# A minibinder against the Fe2OG dioxygenase domain of prolyl 4-hydroxylase 1

The starting design was a 93-residue minibinder that laid one strand and two helices against the Fe2OG dioxygenase domain of Arabidopsis thaliana prolyl 4-hydroxylase 1.

Target sequence: NGELIQVLRYEPQQFYKPHHDYFADTFNLKRGGQRVATMLMYLTDDVEGGETYFPLAGDGDCTCGGKIMKGISVKPTKGDAVLFWSMGLDGQSDPRSIHGGCEVLSGEKWSATKWMRQ

Starting design: GNIYIFRLSAEEFIAIVLELAQEAYEEDDDDRLERFAELVSAYLEDEEEYSEEVARLAEELLDLLRRKGDEDLRELADATIDAIAEARAEEQQ

Predicted starting complex, target first:
Amino acid sequence: NGELIQVLRYEPQQFYKPHHDYFADTFNLKRGGQRVATMLMYLTDDVEGGETYFPLAGDGDCTCGGKIMKGISVKPTKGDAVLFWSMGLDGQSDPRSIHGGCEVLSGEKWSATKWMRQ
Amino acid sequence: GNIYIFRLSAEEFIAIVLELAQEAYEEDDDDRLERFAELVSAYLEDEEEYSEEVARLAEELLDLLRRKGDEDLRELADATIDAIAEARAEEQQ
Repeated sequence: NGELIQVLRYEPQQFYKPHHDYFADTFNLKRGGQRVATMLMYLTDDVEGGETYFPLAGDGDCTCGGKIMKGISVKPTKGDAVLFWSMGLDGQSDPRSIHGGCEVLSGEKWSATKWMRQ
Repeated sequence: GNIYIFRLSAEEFIAIVLELAQEAYEEDDDDRLERFAELVSAYLEDEEEYSEEVARLAEELLDLLRRKGDEDLRELADATIDAIAEARAEEQQ
């Protein structure tokens, strides 16, 4: 079972700081179990910036909102999906799945996210 | 790694937008419903492969627009259905 699909709309200058989808609180755990994986789907791609940034998933350079950053970033491409696991094989959080939304420099980013629980 | 990037099929993309449209319909959010119809129309115009399943899913979305009773939404639905019918006829040439 998964959660309902959440749609997000980003306007220029909007961003989200890196965060982890893995729940740390008992309230959310009791409401449906731990999040295991996230699927993020890009509905539009007529944007500059707006990458999905994973600071701990790699050591190379990437572009995030017009800035060079360490990690991996995924550019929005309409019709693409990004699938990543928040839970590691030991059942604990996997910090490589920490991610954020890079600043949108122009255009309008629409994305849909589905969280999959245990 | 633990991060995978893949391309959604046209059927998968439109099915997702249909689910979002059903939520917008239930919430009486006509602005979002119109936006989602525009996303489907733009997706089909951007040279996605035609299939009967894509057409069927698109028609389900347009049926939601018709149920709202809003004349502008119904006109959008009718125009999009006509475009799908024209694309189907061209493929069968």

The binder's N-terminal strand and the loop after it paired with the target backbone at L83, A81 and G79. Its first helix covered a hydrophobic patch formed by target I5, V7, M41 and L43, while its second reached target W110 and K78. All structures and outcomes here were computed, with a model scoring each interface, and none was measured.

## The helices and the loop

Trial 1 introduced L39Y in the binder's second helix, where the leucine only grazed target L43 and T44. The design ranked worse, and the starting sequence was kept. The tyrosine contacted both residues and hydrogen-bonded to target W110, but binder L8 lost its side-chain contact with target G79. The large ring may have shifted the binder's seating.

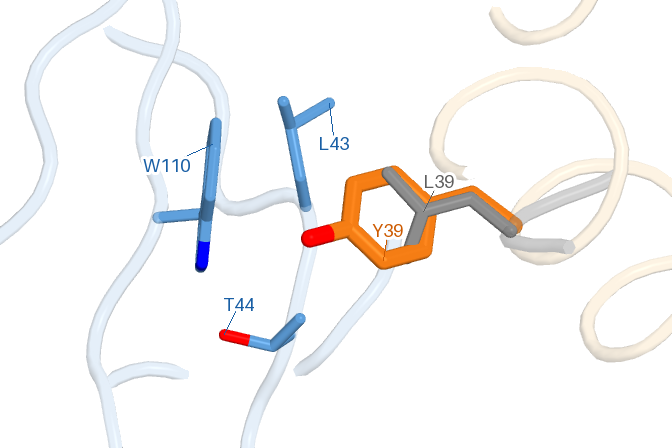
Binder L39Y beside target L43, T44 and W110, with the old side chain in gray, the new one in orange and target residues in blue. Here and below, any dashes link polar atoms that lie close in one sampled model; only those that persist from model to model count as bonds in the text.

Trial 2 combined L8Q and L20F. Binder L8, in the loop, lay against target M41, G79 and A81, and L20, in the first helix, against target I5 and V7. Predicted affinity was far lower, and the model could not place the binder reliably. A polar amide in a hydrophobic site or a crowding ring could each have been responsible.

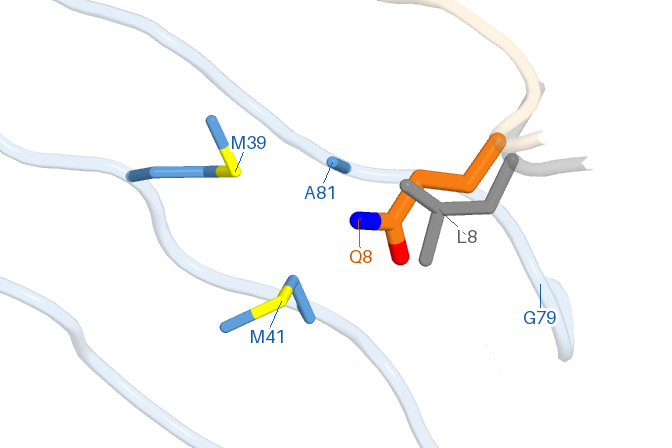
Binder L8Q with target M39, M41, G79 and A81.

Trial 3 paired F13L with R32Q. Binder F13 rested on target L43, K78 and G79, whereas R32 just brushed target V7. The pair underperformed badly in silico and yielded no trustworthy binding mode. Losing the well-seated ring seems the likelier cause, although neither mutation was tested alone.

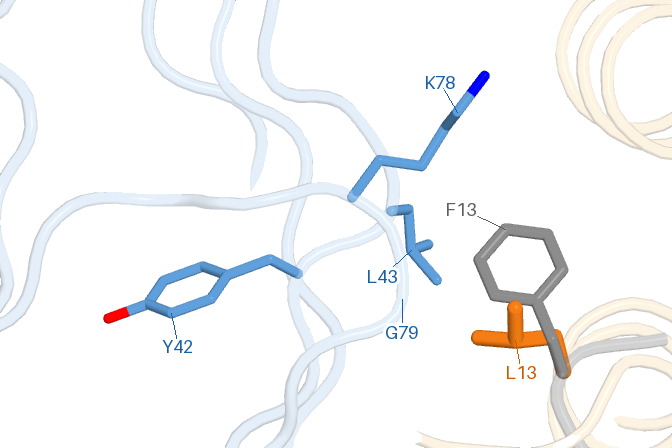
Binder F13L with target Y42, L43, K78 and G79.

## The strand and the binder's periphery

Trial 4 made I5T in the binder's strand, replacing an isoleucine that touched target V74. The ranking was essentially unchanged, so the mutation was not kept. Threonine contacted target V74 and V82, and binder N2 gained a hydrogen bond to target D94. Strand pairing relies on the backbone, which may explain the tolerance.

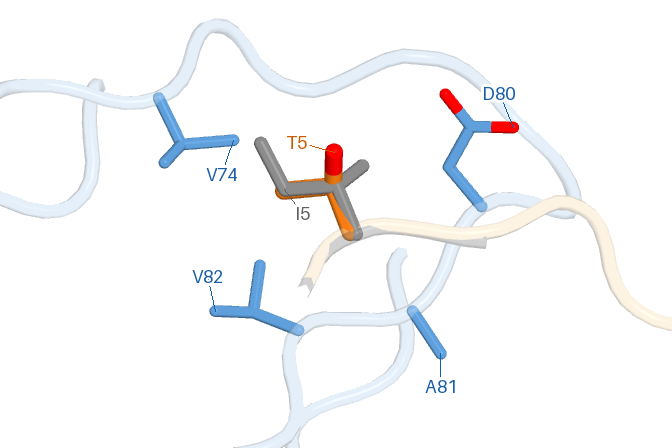
Binder I5T with target V74, D80, A81 and V82.

Trial 5 tested V54A in the binder's third helix, where the valine had no lasting contact with the target. Predicted affinity was higher, and this became the best design so far. Alanine also stayed clear of the target, though binder F36 now reached target V7. Alanine favors helices and may have let the fold settle differently, but any effect was presumably indirect.

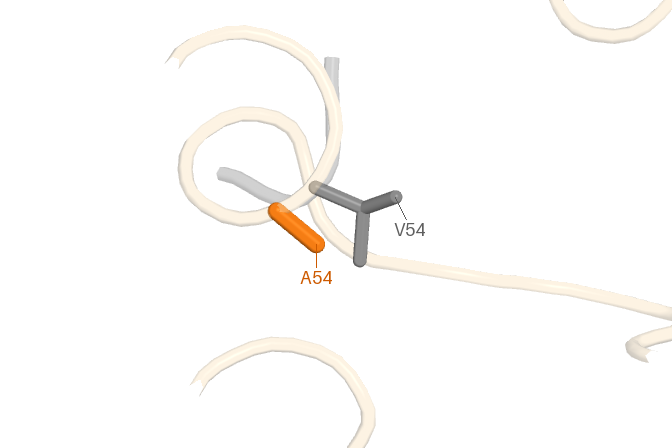
Binder V54A, with no target residue near enough to be drawn.

Trial 6 placed A42W in the second helix, at an alanine that made only glancing contact with target K78. The result was a large predicted loss, with no dependable pose. Tryptophan probably needed more room than either the interface or the binder's own fold could offer.

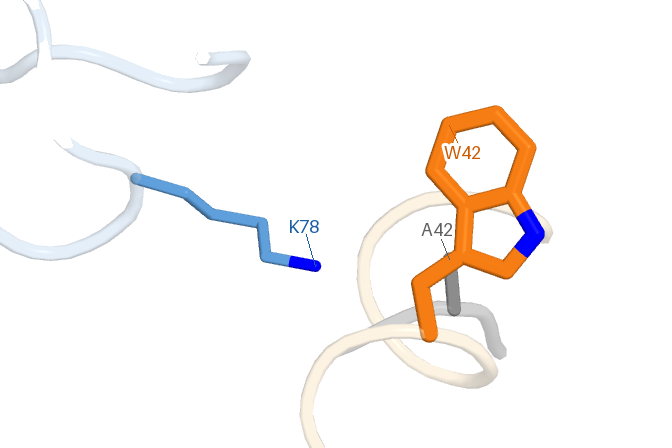
Binder A42W beside target K78.

Trial 7 returned to the strand isoleucine facing target V74, with I5F. It ranked about level with the best design so far and was set aside. The ring touched target V74 and V82, and nearby binder residues gained contacts with target F84 and W85. Since threonine had also been neutral, this position appeared undemanding in both size and polarity.

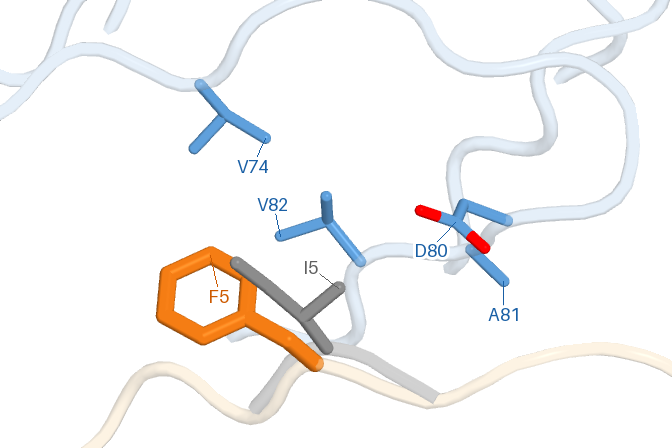
Binder I5F with target V74, D80, A81 and V82.

Trial 8 joined E19D and Y43H. Binder E19 leaned on target I5, and binder Y43 skimmed target K78. The score hardly moved, and neither mutation was retained. Histidine hydrogen-bonded to K78, but the shorter aspartate drew back from I5, and binder F36 and L39 lost contact with target V7 and L43, respectively. These changes may have cancelled out.

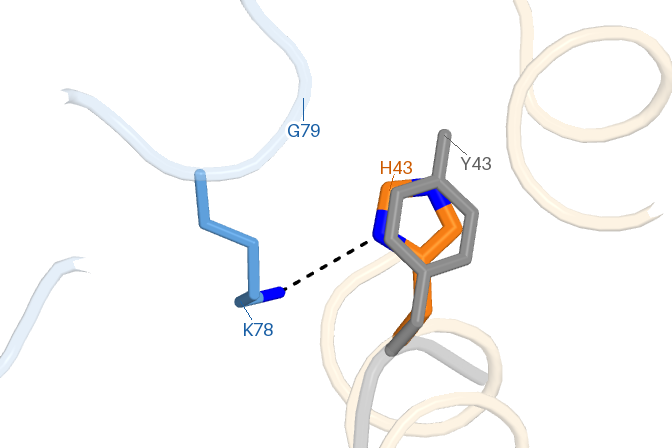
Binder Y43H with target K78 and G79.

Trial 9 made I3L in the strand, where the isoleucine lay against target F54. Predicted affinity was much the same, and isoleucine stayed. Leucine touched both F54 and target F84, while binder N2 traded its hydrogen bond to target W85 for contact with target R96. Either aliphatic shape seemed to suit these aromatic neighbors.

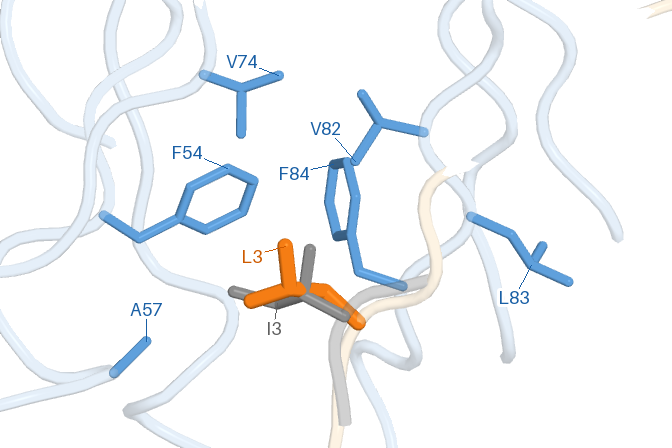
Binder I3L with target F54, A57, V74, V82, L83 and F84.

Trial 10 combined G1S and Y4I. Binder G1 had no persistent target contact, and Y4 shared a backbone hydrogen bond with target L83. The pair was superior by the score, and both were carried forward. Serine remained free, while isoleucine kept the backbone bond and lay against target W85, as tyrosine had in the starting design. A beta-branched residue may have steadied the strand, but the credit cannot be assigned to either mutation alone.

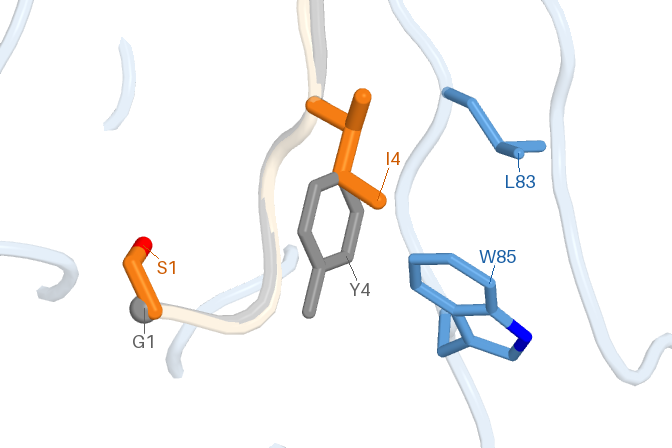
Binder Y4I and G1S with target L83 and W85.

## The hydrophobic face and the W110 site

Trial 11 introduced L20M, altering the binder leucine that covered target I5 and V7. This was a predicted loss. Methionine kept both contacts and extended to target L43, so the contacts alone do not explain the result. Its flexible chain may have been costlier to hold in place than a compact leucine.

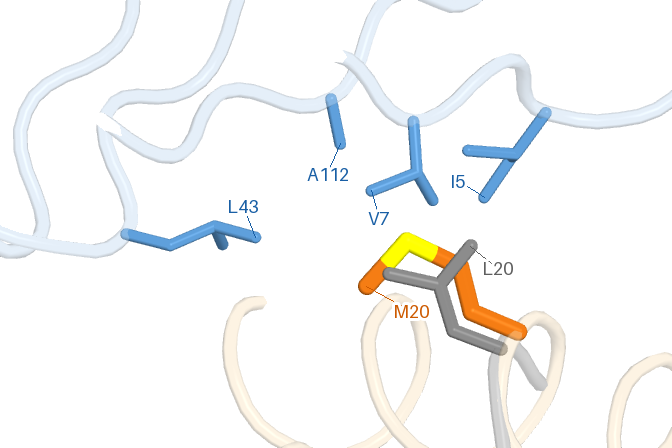
Binder L20M with target I5, V7, L43 and A112.

Trial 12 tried L8F at the loop leucine seated among target M41, G79 and A81. The design ranked far worse. Phenylalanine preserved the backbone hydrogen bond to G79 and touched target M39, M41 and A81, but lost the side-chain contact with G79. Hydrophobicity was apparently not enough, and the flat ring probably fitted this site poorly.

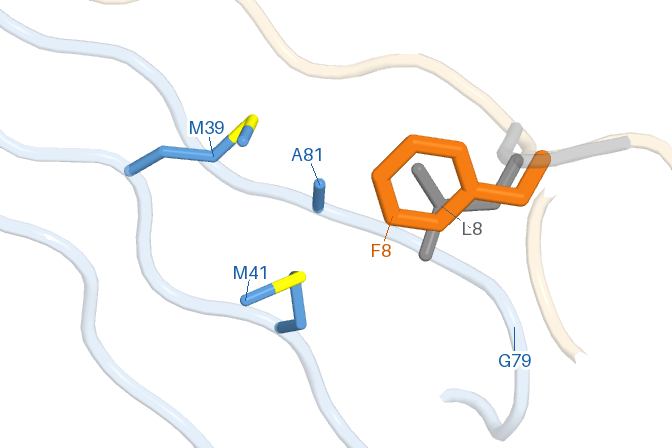
Binder L8F with target M39, M41, G79 and A81.

Trial 13 made F36L, shrinking a binder side chain that bridged target V7 and W110. It underperformed the best design so far in silico. Leucine still met W110 but no longer reached V7, which suggests that spanning the two took the length and breadth of a ring.

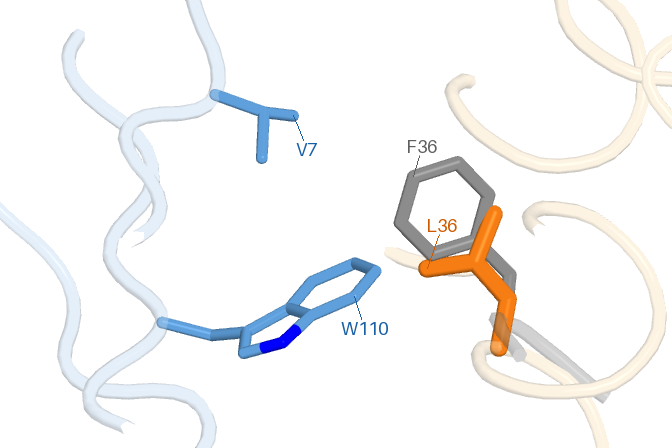
Binder F36L with target V7 and W110.

Trial 14 tested R35L. This binder arginine lay along target W110 and by now also formed a salt bridge with target E108. Predicted affinity was much lower. Leucine kept contact with W110, but the salt bridge was gone and binder F36 came away from both target V7 and W110. Arginine can cover an indole ring while pairing with a carboxylate, and doing both may have anchored this helix.

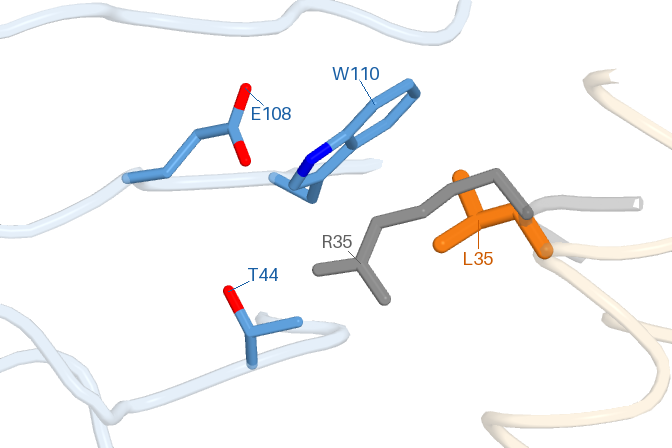
Binder R35L with target T44, E108 and W110.

## The polar rim

Trial 15 paired N2T with D46S. Binder N2 hydrogen-bonded to the backbone of target W85 and touched target R96, while D46 formed a salt bridge with target K78. The ranking stayed about even, and the pair was not adopted. Threonine only grazed target L83, F84 and W85, and serine made no stable contact. The lost polar links probably contributed little, as is common where water competes for them.

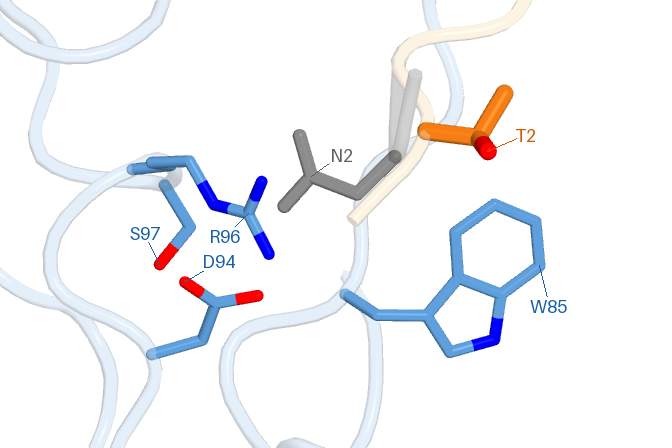
Binder N2T with target W85, D94, R96 and S97.

## Around target L43

Trial 16 made V17I in the first helix, where the valine had marginal contact with target L43. There was no clear predicted gain or loss, so valine remained. Isoleucine settled against L43, but binder L39 lost that same partner and binder F36 left target V7. The added methyl group seemed merely to redistribute the packing.

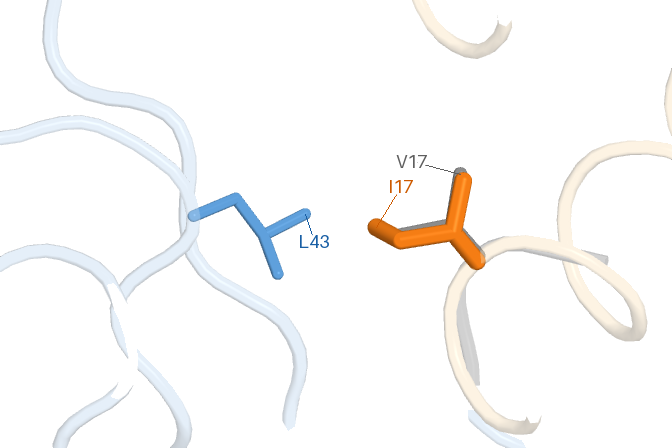
Binder V17I beside target L43.

Trial 17 revisited the binder leucine between target M41, G79 and A81, with L8Y. It was far inferior by the score, and the model found no convincing placement. Together with L8F, this suggested a site too tight for an aromatic ring, with the hydroxyl perhaps adding the cost of burying a polar group.

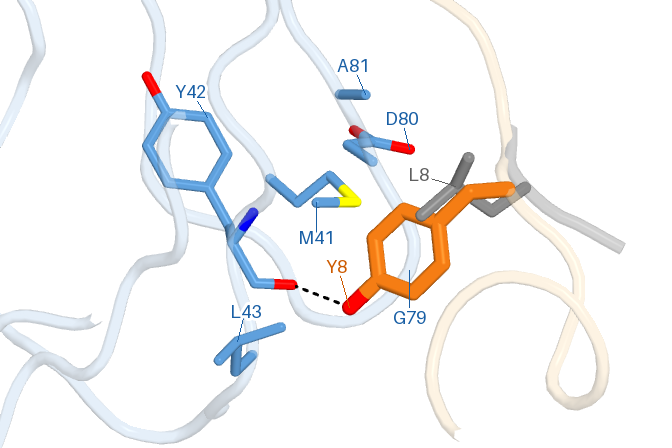
Binder L8Y with target M41, Y42, L43, G79, D80 and A81.

Trial 18 introduced L39I, at a binder leucine that now rested on target L43. The design ranked better and became the best design so far. Isoleucine reached target L43, T44 and W110 together. Tyrosine had touched the same three and lost ground, so the advantage probably lay in filling this space with a compact side chain that left its surroundings undisturbed.

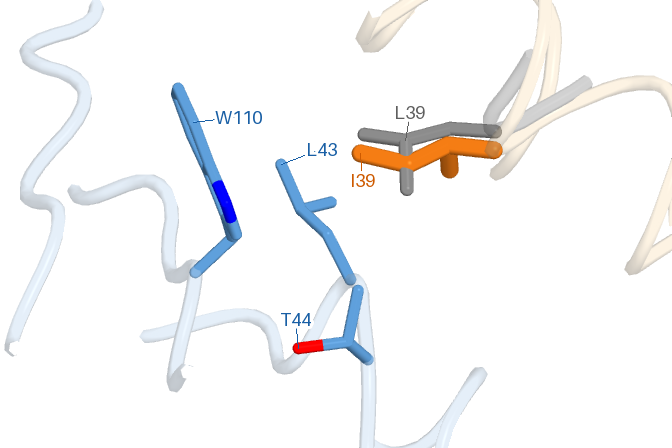
Binder L39I with target L43, T44 and W110.

Trial 19 made I39G, removing the binder side chain that joined target L43, T44 and W110. A large predicted loss followed, and isoleucine was kept. Glycine scarcely reached L43, binder R35 lost its salt bridge to target E108, and binder F36 shifted from W110 toward L43. The cavity, along with glycine's tendency to weaken helices, probably unsettled the whole site.

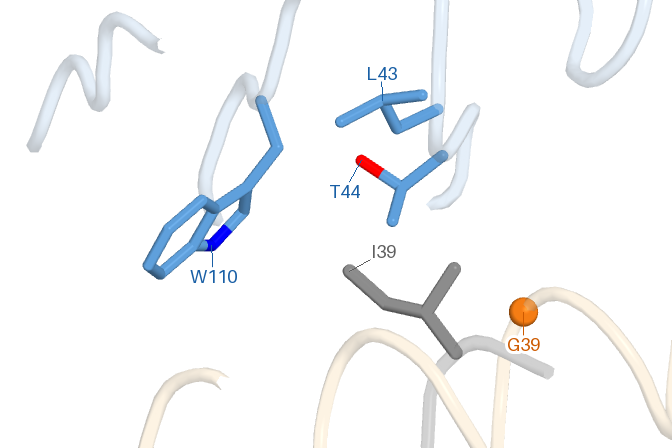
Binder I39G with target L43, T44 and W110.

## The resulting interface

The best design overall came from trial 18 and carried G1S, Y4I, L39I and V54A. It ranked far better than the starting design, and its interface was predicted with confidence.

Final design: SNIIIFRLSAEEFIAIVLELAQEAYEEDDDDRLERFAEIVSAYLEDEEEYSEEAARLAEELLDLLRRKGDEDLRELADATIDAIAEARAEEQQ

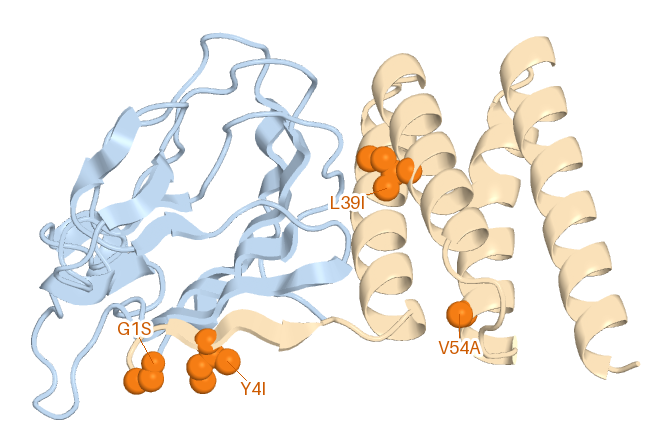
The whole final complex, with the target in pale blue, the binder in pale orange and the side chains that differ from the start as orange spheres.

The predictions favor a binder whose backbone at positions 4, 6 and 8 pairs with target L83, A81 and G79, and whose side chains fit the adjacent hydrophobic face closely. They favor leucine at binder position 8, against target M41, and at position 20, over target I5 and V7. Phenylalanine at binder position 13 also seems worth keeping, though it was changed only in a pair. Around target W110, they favor binder R35 reaching target E108, an aromatic F36 spanning to target V7, and a compact I39 against target L43 and T44.

Alanine at binder position 54 and the pairing of S1 with I4 also ranked better, for less certain reasons. Binder positions 3 and 5 accepted the alternatives tried, and polar links at the rim appeared to matter little. The predictions argue against aromatic rings at binder position 8, tryptophan at 42, methionine at 20, leucine at 35 or 36, and either tyrosine or glycine at 39. On this target, additional contacts often brought no predicted gain, and a side chain's fit appeared to count for more.